# Mutating an antibody Fv against a Ligilactobacillus DUF1827 family protein

The antibody covers a set of β-strands and adjoining loops on its target, a DUF1827 family protein from an unclassified Ligilactobacillus. The strands offer aliphatic side chains and threonines for packing, while several arginines add positive charge to the site. Every binding effect described here is a prediction drawn from computed structures, not a measurement.

Target sequence: MHLVDVTNSYADQIHRELVTTPLRFIQVYTLGNSLVTHRRGATEDTVAITNRHRPVTPAELAYIREHLFAPTQSPVMARKGATITLTAERCA

Starting antibody: VH: EVQLVESGGGVVQPGGSLRLSCVASGFNIRNNFINWVRQAPGKGLEWVAFVLVKSNLDYYAESVRGRFTISRDDSKNTVFLQMDSLRPEDTAIYYCAKPGSGVGGRYLLNFLAHWGQGTLVTVSS VL: QSALTQPASVSGSPGQSITISCTGTSSDVSLFDFVSWYRQHPGEAPKAIIFDVSNRPSGISNRFSGSKFGNTASLTISGLQAEDEADYYCAAIDPVVRWLFGGGTKVTVL

Predicted starting complex, target first:
């Protein structure tokens, strides 16, 4: 299980070395057949995951917590329909 | 130059079907987000659907879910909107729209930078 | 009914400044970090004029500015000109990349 960054138009893989932590962004990934978005706003990180065919799994949620949040962040989960969001105060 | 050109609009009776095309040039749809947005005569903008073409993931507004289907032909750099069971309230200009490109080829998903000129769909007896 | 509320119309005289509001009904404050604005002249496709609350795409006059406070975004047009007469839409993108448009505001000059 691994994230695929689909925000870049020129590559099929993540170009993380070119991304210097911008102040605000939206990044979109696929995790298998699930859509994952990471929104870094002014004060918060919000990661949403949705799947049009099945419920989001605990393994997918664990993966997102491990890979898209720093160990010092404590994301709060919310559910709206088929979408689960994880929100934490952003790291500096 | 990035361009989007919609076609396939026309007049149909309620219950009929149409297929709209969105032909892209100046970029490759394979790694892109293509949105459909409609505007009923004298009304505002309403998001209809999008496709993340590389991942074959498509999402629809509740008002069209189950009646509209996105498909594509990567070799023709074209996205289609198949509209079935059309209703008078589907009467609108249909635009395709996409986010812009940023430095290094990243898309700016924060706004719809490129719009076609639209194609008119009229559903009436 | 739209999740983003705009006034139906706003008017001003040439040379004045006007402000269009866009208010969300949600407690999701992160939604309003990514507000964009679109201008539409009659018979034309919409054109993006503001993104990320306050940034202008290339080629957009600095007479257009944006801001936000809480769950309200604002578009300000300074030095109002006849060509500013158009419909204006705010938009936000939800957590799963679906677009939400405001109901639109007709700007009348004079």
């Amino acid at each position: 299980m691994h994230l695929v960054d689909v925000t870049n138009s020129y590559a099929d893989q993540i170009h993380r070395e070119l991304v210097t932590t911008p102040l605000r962004f939206i990044q979109v990934y696929t995790l298998g057949n699930s859509l994952v978005t990471h929104r870094r706003g002014a004060t918060e990180d919000t990661v949403a995951i949705t799947n049009r065919h099945r419920p989001v799994t605990p393994a997918e949620l664990a993966y997102i917590r491990e890979h898209l949040f720093a160990p010092t962040q404590s994301p709060v989960m919310a559910r709206k329909g088929a979408t689960i969001t994880l929100t934490a105060e952003r790291c500096a | 130059e990035v361009q989007l050109v919609e076609s396939g609009g026309g007049v149909v009776q309620p219950g009929g079907s149409l297929r709209l095309s969105c032909v892209a040039s100046g970029f490759n749809i394979r790694n892109n987000f293509i949105n459909w947005v409609r505007q009923a005569p004298g009304k505002g903008l309403e998001w209809v659907a999008f496709v993340l073409v590389k991942s074959n993931l498509d999402y629809y507004a509740e008002s069209v879910r189950g009646r509209f289907t996105i498909s594509r032909d990567d070799s023709k750099n074209t996205v289609f909107l198949q509209m079935d069971s059309l209703r008078p309230e589907d009467t609108a200009i249909y635009y395709c729209a996409k986010p812009g490109s940023g430095v290094g080829g990243r898309y700016l998903l924060n706004f719809l930078a490129h719009w076609g000129q639209g194609t008119l769909v009229t559903v009436s007896s | 009914q739209s999740a983003l509320t705009q006034p139906a119309s706003v008017s001003g005289s040439p040379g004045q400044s006007i402000t269009i509001s866009c208010t969300g009904t949600s407690s999701d404050v992160s939604l309003f970090d990514f507000v964009s604005w679109y201008r539409q002249h009659p018979g034309e496709a919409p054109k993006a004029i503001i993104f990320d609350v306050s940034n202008r795409p290339s080629g957009i006059s600095n007479r257009f500015s944006g801001s936000k406070f809480g769950n309200t975004a604002s578009l300000t047009i300074s030095g109002l000109q006849a060509e500013d007469e158009a419909d204006y839409y705010c938009a936000a993108i939800d957590p799963v990349v679906r677009w939400l448009f405001g109901g639109g505001t007709k700007v009348t000059v004079l």

Numbering is sequential along each chain and follows no antibody scheme. Mutations are made on the working design, the best so far, which is initially the starting antibody.

## Design 1

This design changes heavy-chain phenylalanine 50 to methionine and tyrosine 107 to phenylalanine, and light-chain aspartate 52 to threonine and proline 95 to alanine. The first three only graze the target, whereas Pro95 packs against target Thr85 and has a backbone hydrogen bond with Thr37.

Predicted affinity is far lower. No reliable complex emerges, and the loss cannot be assigned to one mutation.

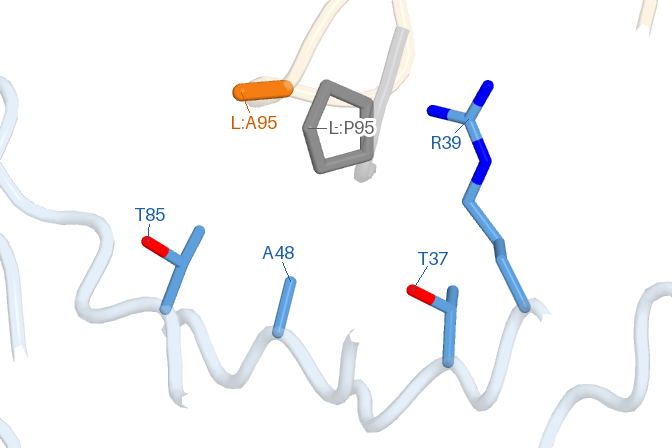
Light-chain proline 95 to alanine near target Thr37 and Thr85, with the old side chain gray, the new one orange and target residues blue. Each close-up shows one of several predicted models, with close polar atoms joined by dashes; a bond that most other predictions lack is treated as absent in the text.

## Design 2

Heavy-chain serine 55 to threonine, leucine 57 to isoleucine and leucine 109 to alanine accompany light-chain phenylalanine 34 to tyrosine. Ser55 makes little contact, Leu57 meets target Leu35, and Leu109 covers target Ile26 and Val28. Phe34 lies against target Arg24 to Ile26 and Arg39 to Gly41.

The combination is predicted to bind far worse, with no dependable placement. Disturbed hydrophobic packing is a plausible cause.

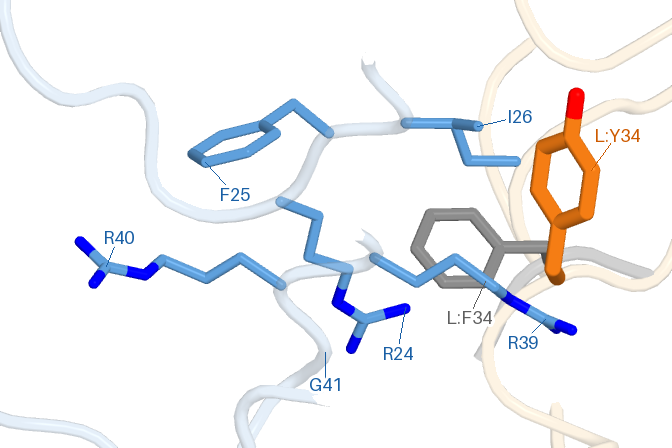
Light-chain phenylalanine 34 to tyrosine, with target Arg24, Ile26 and Arg39.

## Design 3

The mutations are heavy-chain aspartate 58 to glutamate and leucine 109 to isoleucine, with light-chain serine 30 to glycine and aspartate 33 to glycine. Asp58 forms a salt bridge with target Arg52, and Leu109 covers target Ile26 and Val28. Ser30 and Asp33 have backbone hydrogen bonds with target Arg39 and Arg24, respectively.

A large predicted loss follows, and the binding mode is uncertain. Two glycines may loosen CDR-L1, though their effect is not isolated.

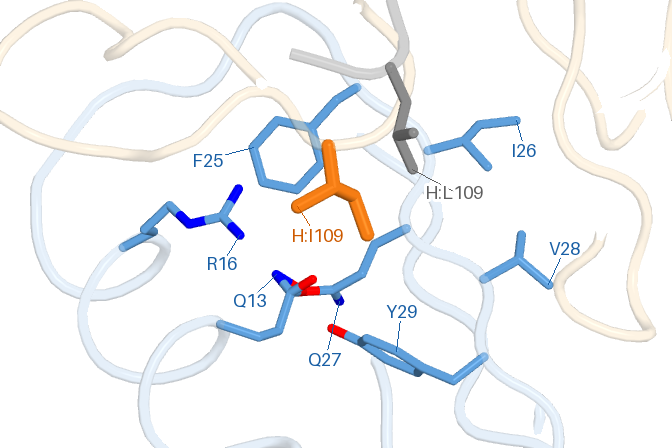
Heavy-chain leucine 109 to isoleucine, with target Ile26 and Val28.

## Design 4

Light-chain phenylalanine 34 to aspartate replaces the ring lying against target Arg24 to Ile26 and Arg39 to Gly41.

The predicted effect is negative. Asp34 keeps contact with target Ile26 and forms a salt bridge with Arg39, but the antibody shifts and light-chain Asp33 loses its backbone hydrogen bond with target Arg24. The new charge pair apparently cannot replace broad aromatic packing.

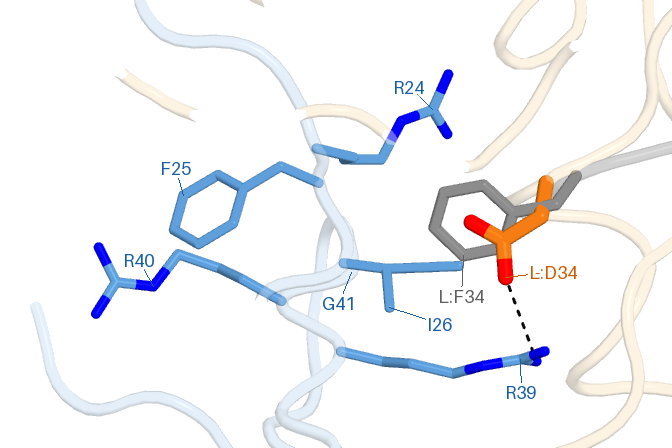
Light-chain phenylalanine 34 to aspartate, with target Ile26 and Arg39.

## Design 5

Light-chain aspartate 33 to arginine reverses a charge. The aspartate rests against target Gly41 and Ala42, with backbone-mediated hydrogen bonds to Arg24 and Ala42.

The mutation is predicted to be very harmful, and no convincing complex forms. Nearby target arginines may repel the added positive charge.

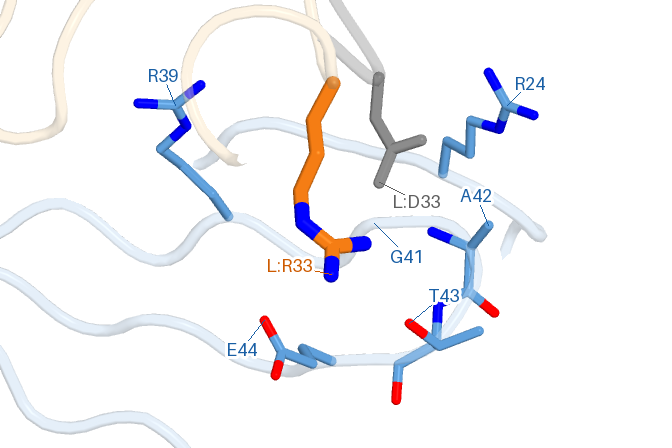
Light-chain aspartate 33 to arginine, with target Arg24, Arg39 and Ala42.

## Design 6

Light-chain aspartate 33 to asparagine puts a neutral group of similar size at the same contact with target Arg24, Gly41 and Ala42.

Predicted affinity is again far lower, without a reliable placement. Taken together, the two replacements suggest that the negative charge itself matters.

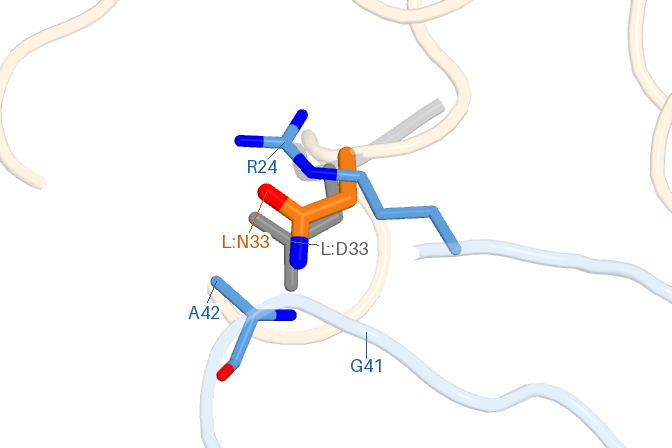
Light-chain aspartate 33 to asparagine, with target Arg24, Gly41 and Ala42.

## Design 7

Heavy-chain arginine 106 to serine shortens a CDR-H3 residue that brushes target Thr7 and Asn8.

The predicted loss is large, and the complex is poorly defined. Such light contacts do not explain the result.

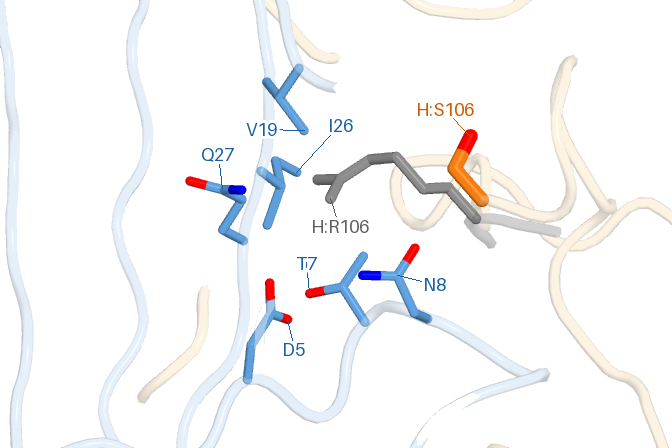
Heavy-chain arginine 106 to serine, with target Asp5, Thr7 and Asn8.

## Design 8

Heavy-chain leucine 57 to asparagine alters the CDR-H2 residue resting on target Leu35.

This design is predicted to bind far worse and has no clear binding mode. A polar amide is probably a poor partner for the target's nonpolar side chain.

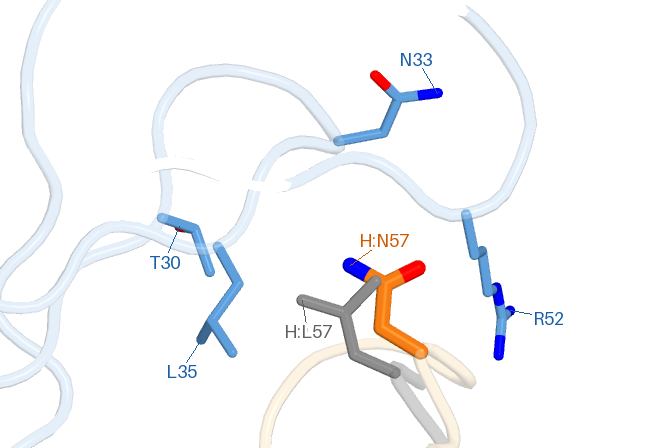
Heavy-chain leucine 57 to asparagine, with target Leu35 and Arg52.

## Design 9

Heavy-chain aspartate 58 to glutamate, glycine 104 to tyrosine and arginine 106 to asparagine join light-chain leucine 31 to aspartate. Asp58 pairs with target Arg52. Gly104 and Arg106 skim the target loop around Asn8, and Leu31 grazes target Arg39.

The predicted effect is strongly negative, leaving no trustworthy contacts to examine. Losing Arg106 may contribute, given design 7.

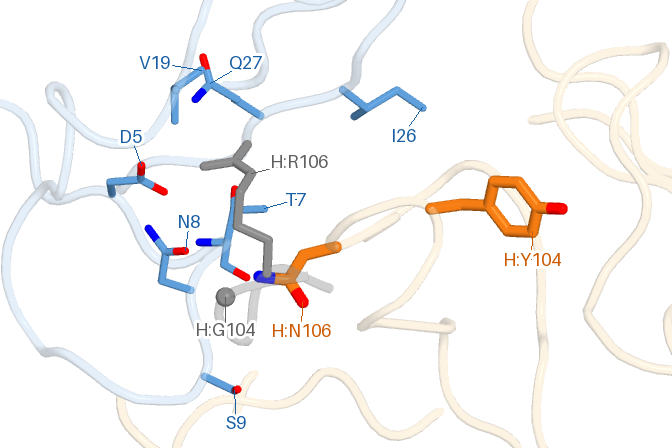
Heavy-chain arginine 106 to asparagine and glycine 104 to tyrosine, with target Asp5, Thr7 and Asn8.

## Design 10

Heavy-chain glycine 105 to asparagine adds a side chain where CDR-H3 lightly meets target Thr7, Asn8 and Tyr10.

The mutation is predicted to be harmless, but with no clear gain it is not kept. The antibody shifts and Asn105 only brushes target Asn8, suggesting that the amide finds little to engage.

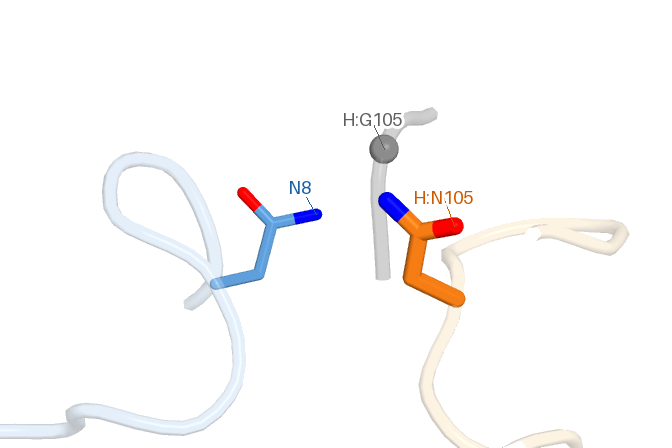
Heavy-chain glycine 105 to asparagine, with target Asn8.

## Design 11

Light-chain serine 30 to glycine now appears alone, at the backbone hydrogen bond with target Arg39.

Predicted affinity is much lower, and the placement is unresolved. Glycine can still make backbone hydrogen bonds, so added loop flexibility or the missing side chain may be responsible.

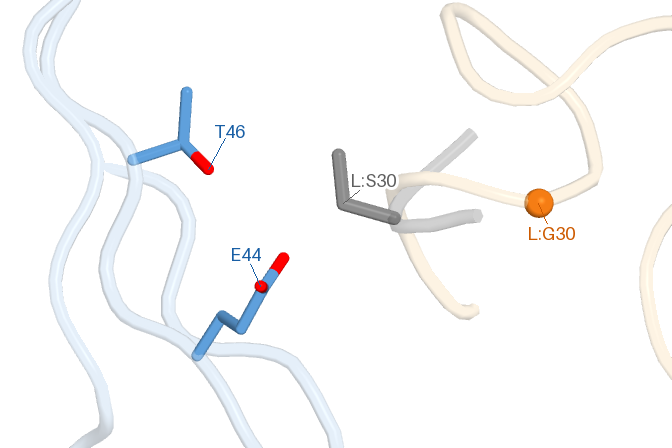
Light-chain serine 30 to glycine, with target Glu44 and Thr46.

## Design 12

Four heavy-chain mutations come together: arginine 30 to glycine, asparagine 31 to glutamine, glycine 104 to serine and leucine 109 to proline. Arg30 and Asn31 lack lasting contacts, Gly104 skims target Asn8 and Tyr10, and Leu109 covers target Ile26 and Val28.

The set is predicted to be very harmful and yields no credible complex. Proline could distort CDR-H3, although the other mutations may share responsibility.

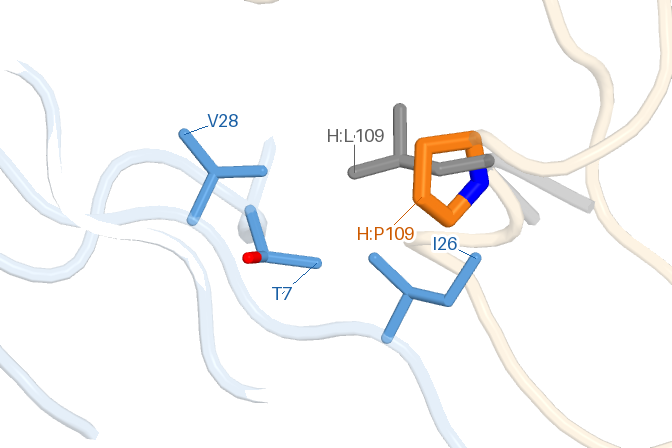
Heavy-chain leucine 109 to proline, with target Thr7, Ile26 and Val28.

## Design 13

Light-chain valine 97 to leucine lengthens a CDR-L3 side chain that sits against target Thr37.

The mutation is predicted to be helpful, and this becomes the working design. Leu97 retains target Thr37 and also reaches Val28, while light-chain Asp33 gains a salt bridge with target Arg24. The extra carbon probably fills space over the hydrophobic strand surface.

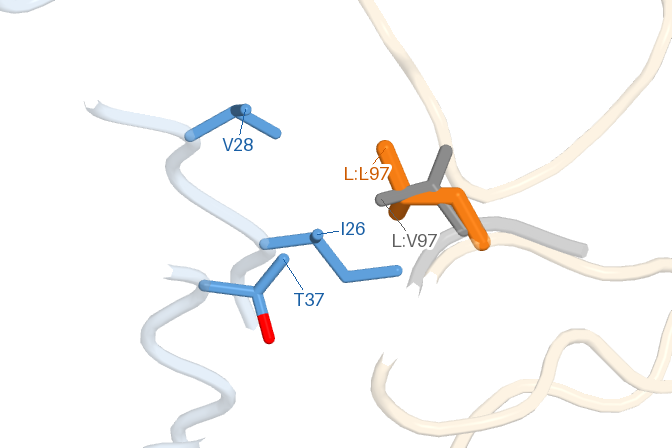
Light-chain valine 97 to leucine, with target Ile26, Val28 and Thr37.

## Design 14

Heavy-chain leucine 57 to phenylalanine accompanies light-chain aspartate 94 to serine, proline 95 to serine and valine 96 to alanine. Leu57 meets target Leu35, Asp94 grazes target Arg39, Pro95 has its backbone hydrogen bond with target Thr37, and Val96 covers target Thr50 and Thr83.

Against the new working design, the predicted loss is large. No reliable arrangement remains, perhaps because CDR-L3 loses packing while CDR-H2 gains bulk.

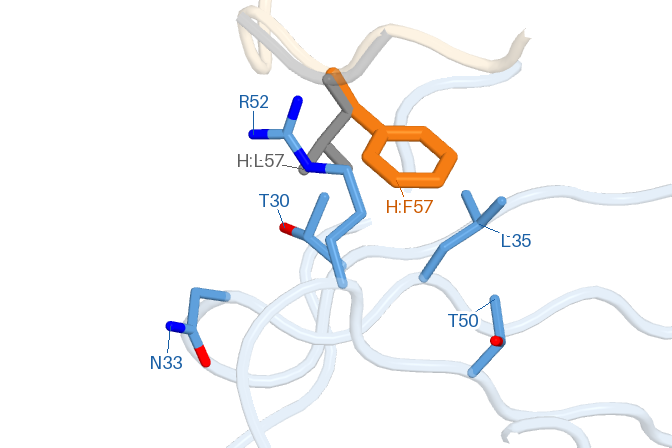
Heavy-chain leucine 57 to phenylalanine, with target Leu35, Thr50 and Arg52.

## Design 15

Light-chain isoleucine 93 to glutamate introduces an acid at a position that has a backbone hydrogen bond with target Arg39.

The design is predicted to bind worse. Glu93 keeps that bond but forms no salt bridge. The antibody shifts, bringing light-chain Pro95 against target Thr85 and breaking a salt bridge between heavy-chain Lys54 and target Asp12. The carboxylate may pay a desolvation cost without gaining a partner.

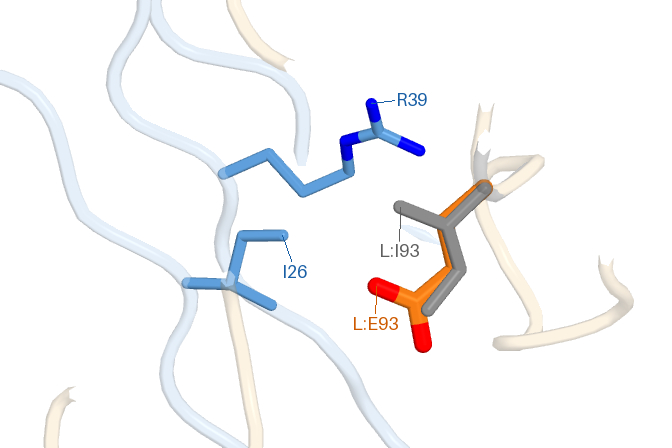
Light-chain isoleucine 93 to glutamate, with target Ile26 and Arg39.

## Design 16

Heavy-chain tyrosine 59 to glutamine and tyrosine 107 to methionine join light-chain serine 30 to isoleucine and proline 95 to tyrosine. In the working design, Tyr59 covers target Leu35, Thr50 and Arg52, and Tyr107 packs against target Thr7 with a hydrogen bond between their backbones. Ser30 only skims target Arg39, Glu44 and Thr46, while Pro95 has its backbone bond with target Thr37.

Predicted affinity is higher, and all four mutations are kept. Ile30 packs against the residues serine skimmed, and Tyr95 trades the backbone bond for packing with target Ala48 and Thr85. Met107 preserves its predecessor's contacts, whereas Gln59 merely brushes target Arg52.

Elsewhere, light-chain Asp28 gains a salt bridge with target Lys80, and light-chain Leu31 and Asp33 settle against target Arg39 and Arg24, respectively. Heavy-chain Lys54 loses its salt bridge, and light-chain Val96 leaves target Thr83. Fuller light-chain packing plausibly outweighs these losses, but no single mutation can be credited.

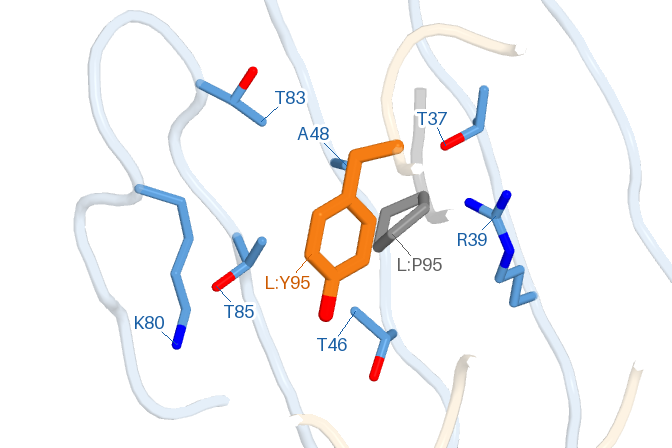
Light-chain proline 95 to tyrosine, with target Thr37, Ala48 and Thr85.

## The final design

Design 16 is the best overall, carrying heavy-chain Gln59 and Met107 with light-chain Ile30, Tyr95 and Leu97. It is predicted to bind far better than the starting antibody, with moderate confidence in the modeled interface.

Final sequence: VH: EVQLVESGGGVVQPGGSLRLSCVASGFNIRNNFINWVRQAPGKGLEWVAFVLVKSNLDQYAESVRGRFTISRDDSKNTVFLQMDSLRPEDTAIYYCAKPGSGVGGRMLLNFLAHWGQGTLVTVSS VL: QSALTQPASVSGSPGQSITISCTGTSSDVILFDFVSWYRQHPGEAPKAIIFDVSNRPSGISNRFSGSKFGNTASLTISGLQAEDEADYYCAAIDYVLRWLFGGGTKVTVL

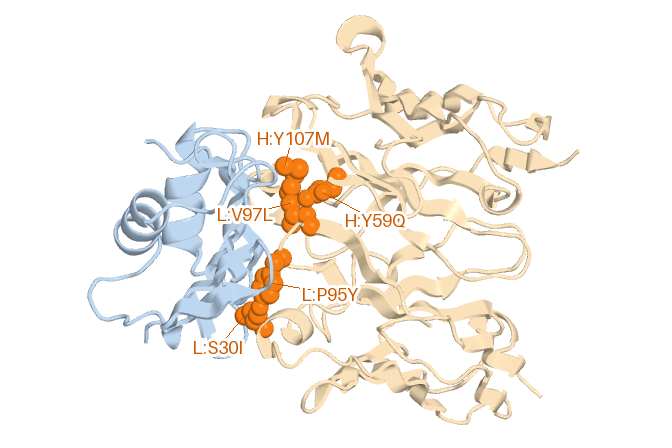
The whole final complex, with the target pale blue, the antibody pale orange and side chains that differ from the start as orange spheres.

## What the target wants

The predictions favor close hydrophobic coverage of the target's strands. That means phenylalanine at light-chain 34 against target Ile26 and Arg39, leucine at light-chain 97 reaching target Val28, and leucine at heavy-chain 57 on target Leu35. Heavy-chain Leu109 and the bulkier light-chain Ile30 and Tyr95 fit this pattern, though their support comes only from combined mutations.

They also favor specific charge pairs. Light-chain 33 needs its aspartate beside target Arg24. Heavy-chain Arg106 is worth keeping, perhaps because it can reach target Asp5, as it does in the final model. Heavy-chain Asp58 pairs with target Arg52 but is never changed alone.

The changes predicted to be harmful are polar replacements at the main hydrophobic contacts, glycine at light-chain 30, and removal of the charge at light-chain 33 or heavy-chain 106. Acids at light-chain 34 or 93 are also best avoided, even though target Arg39 lies close by.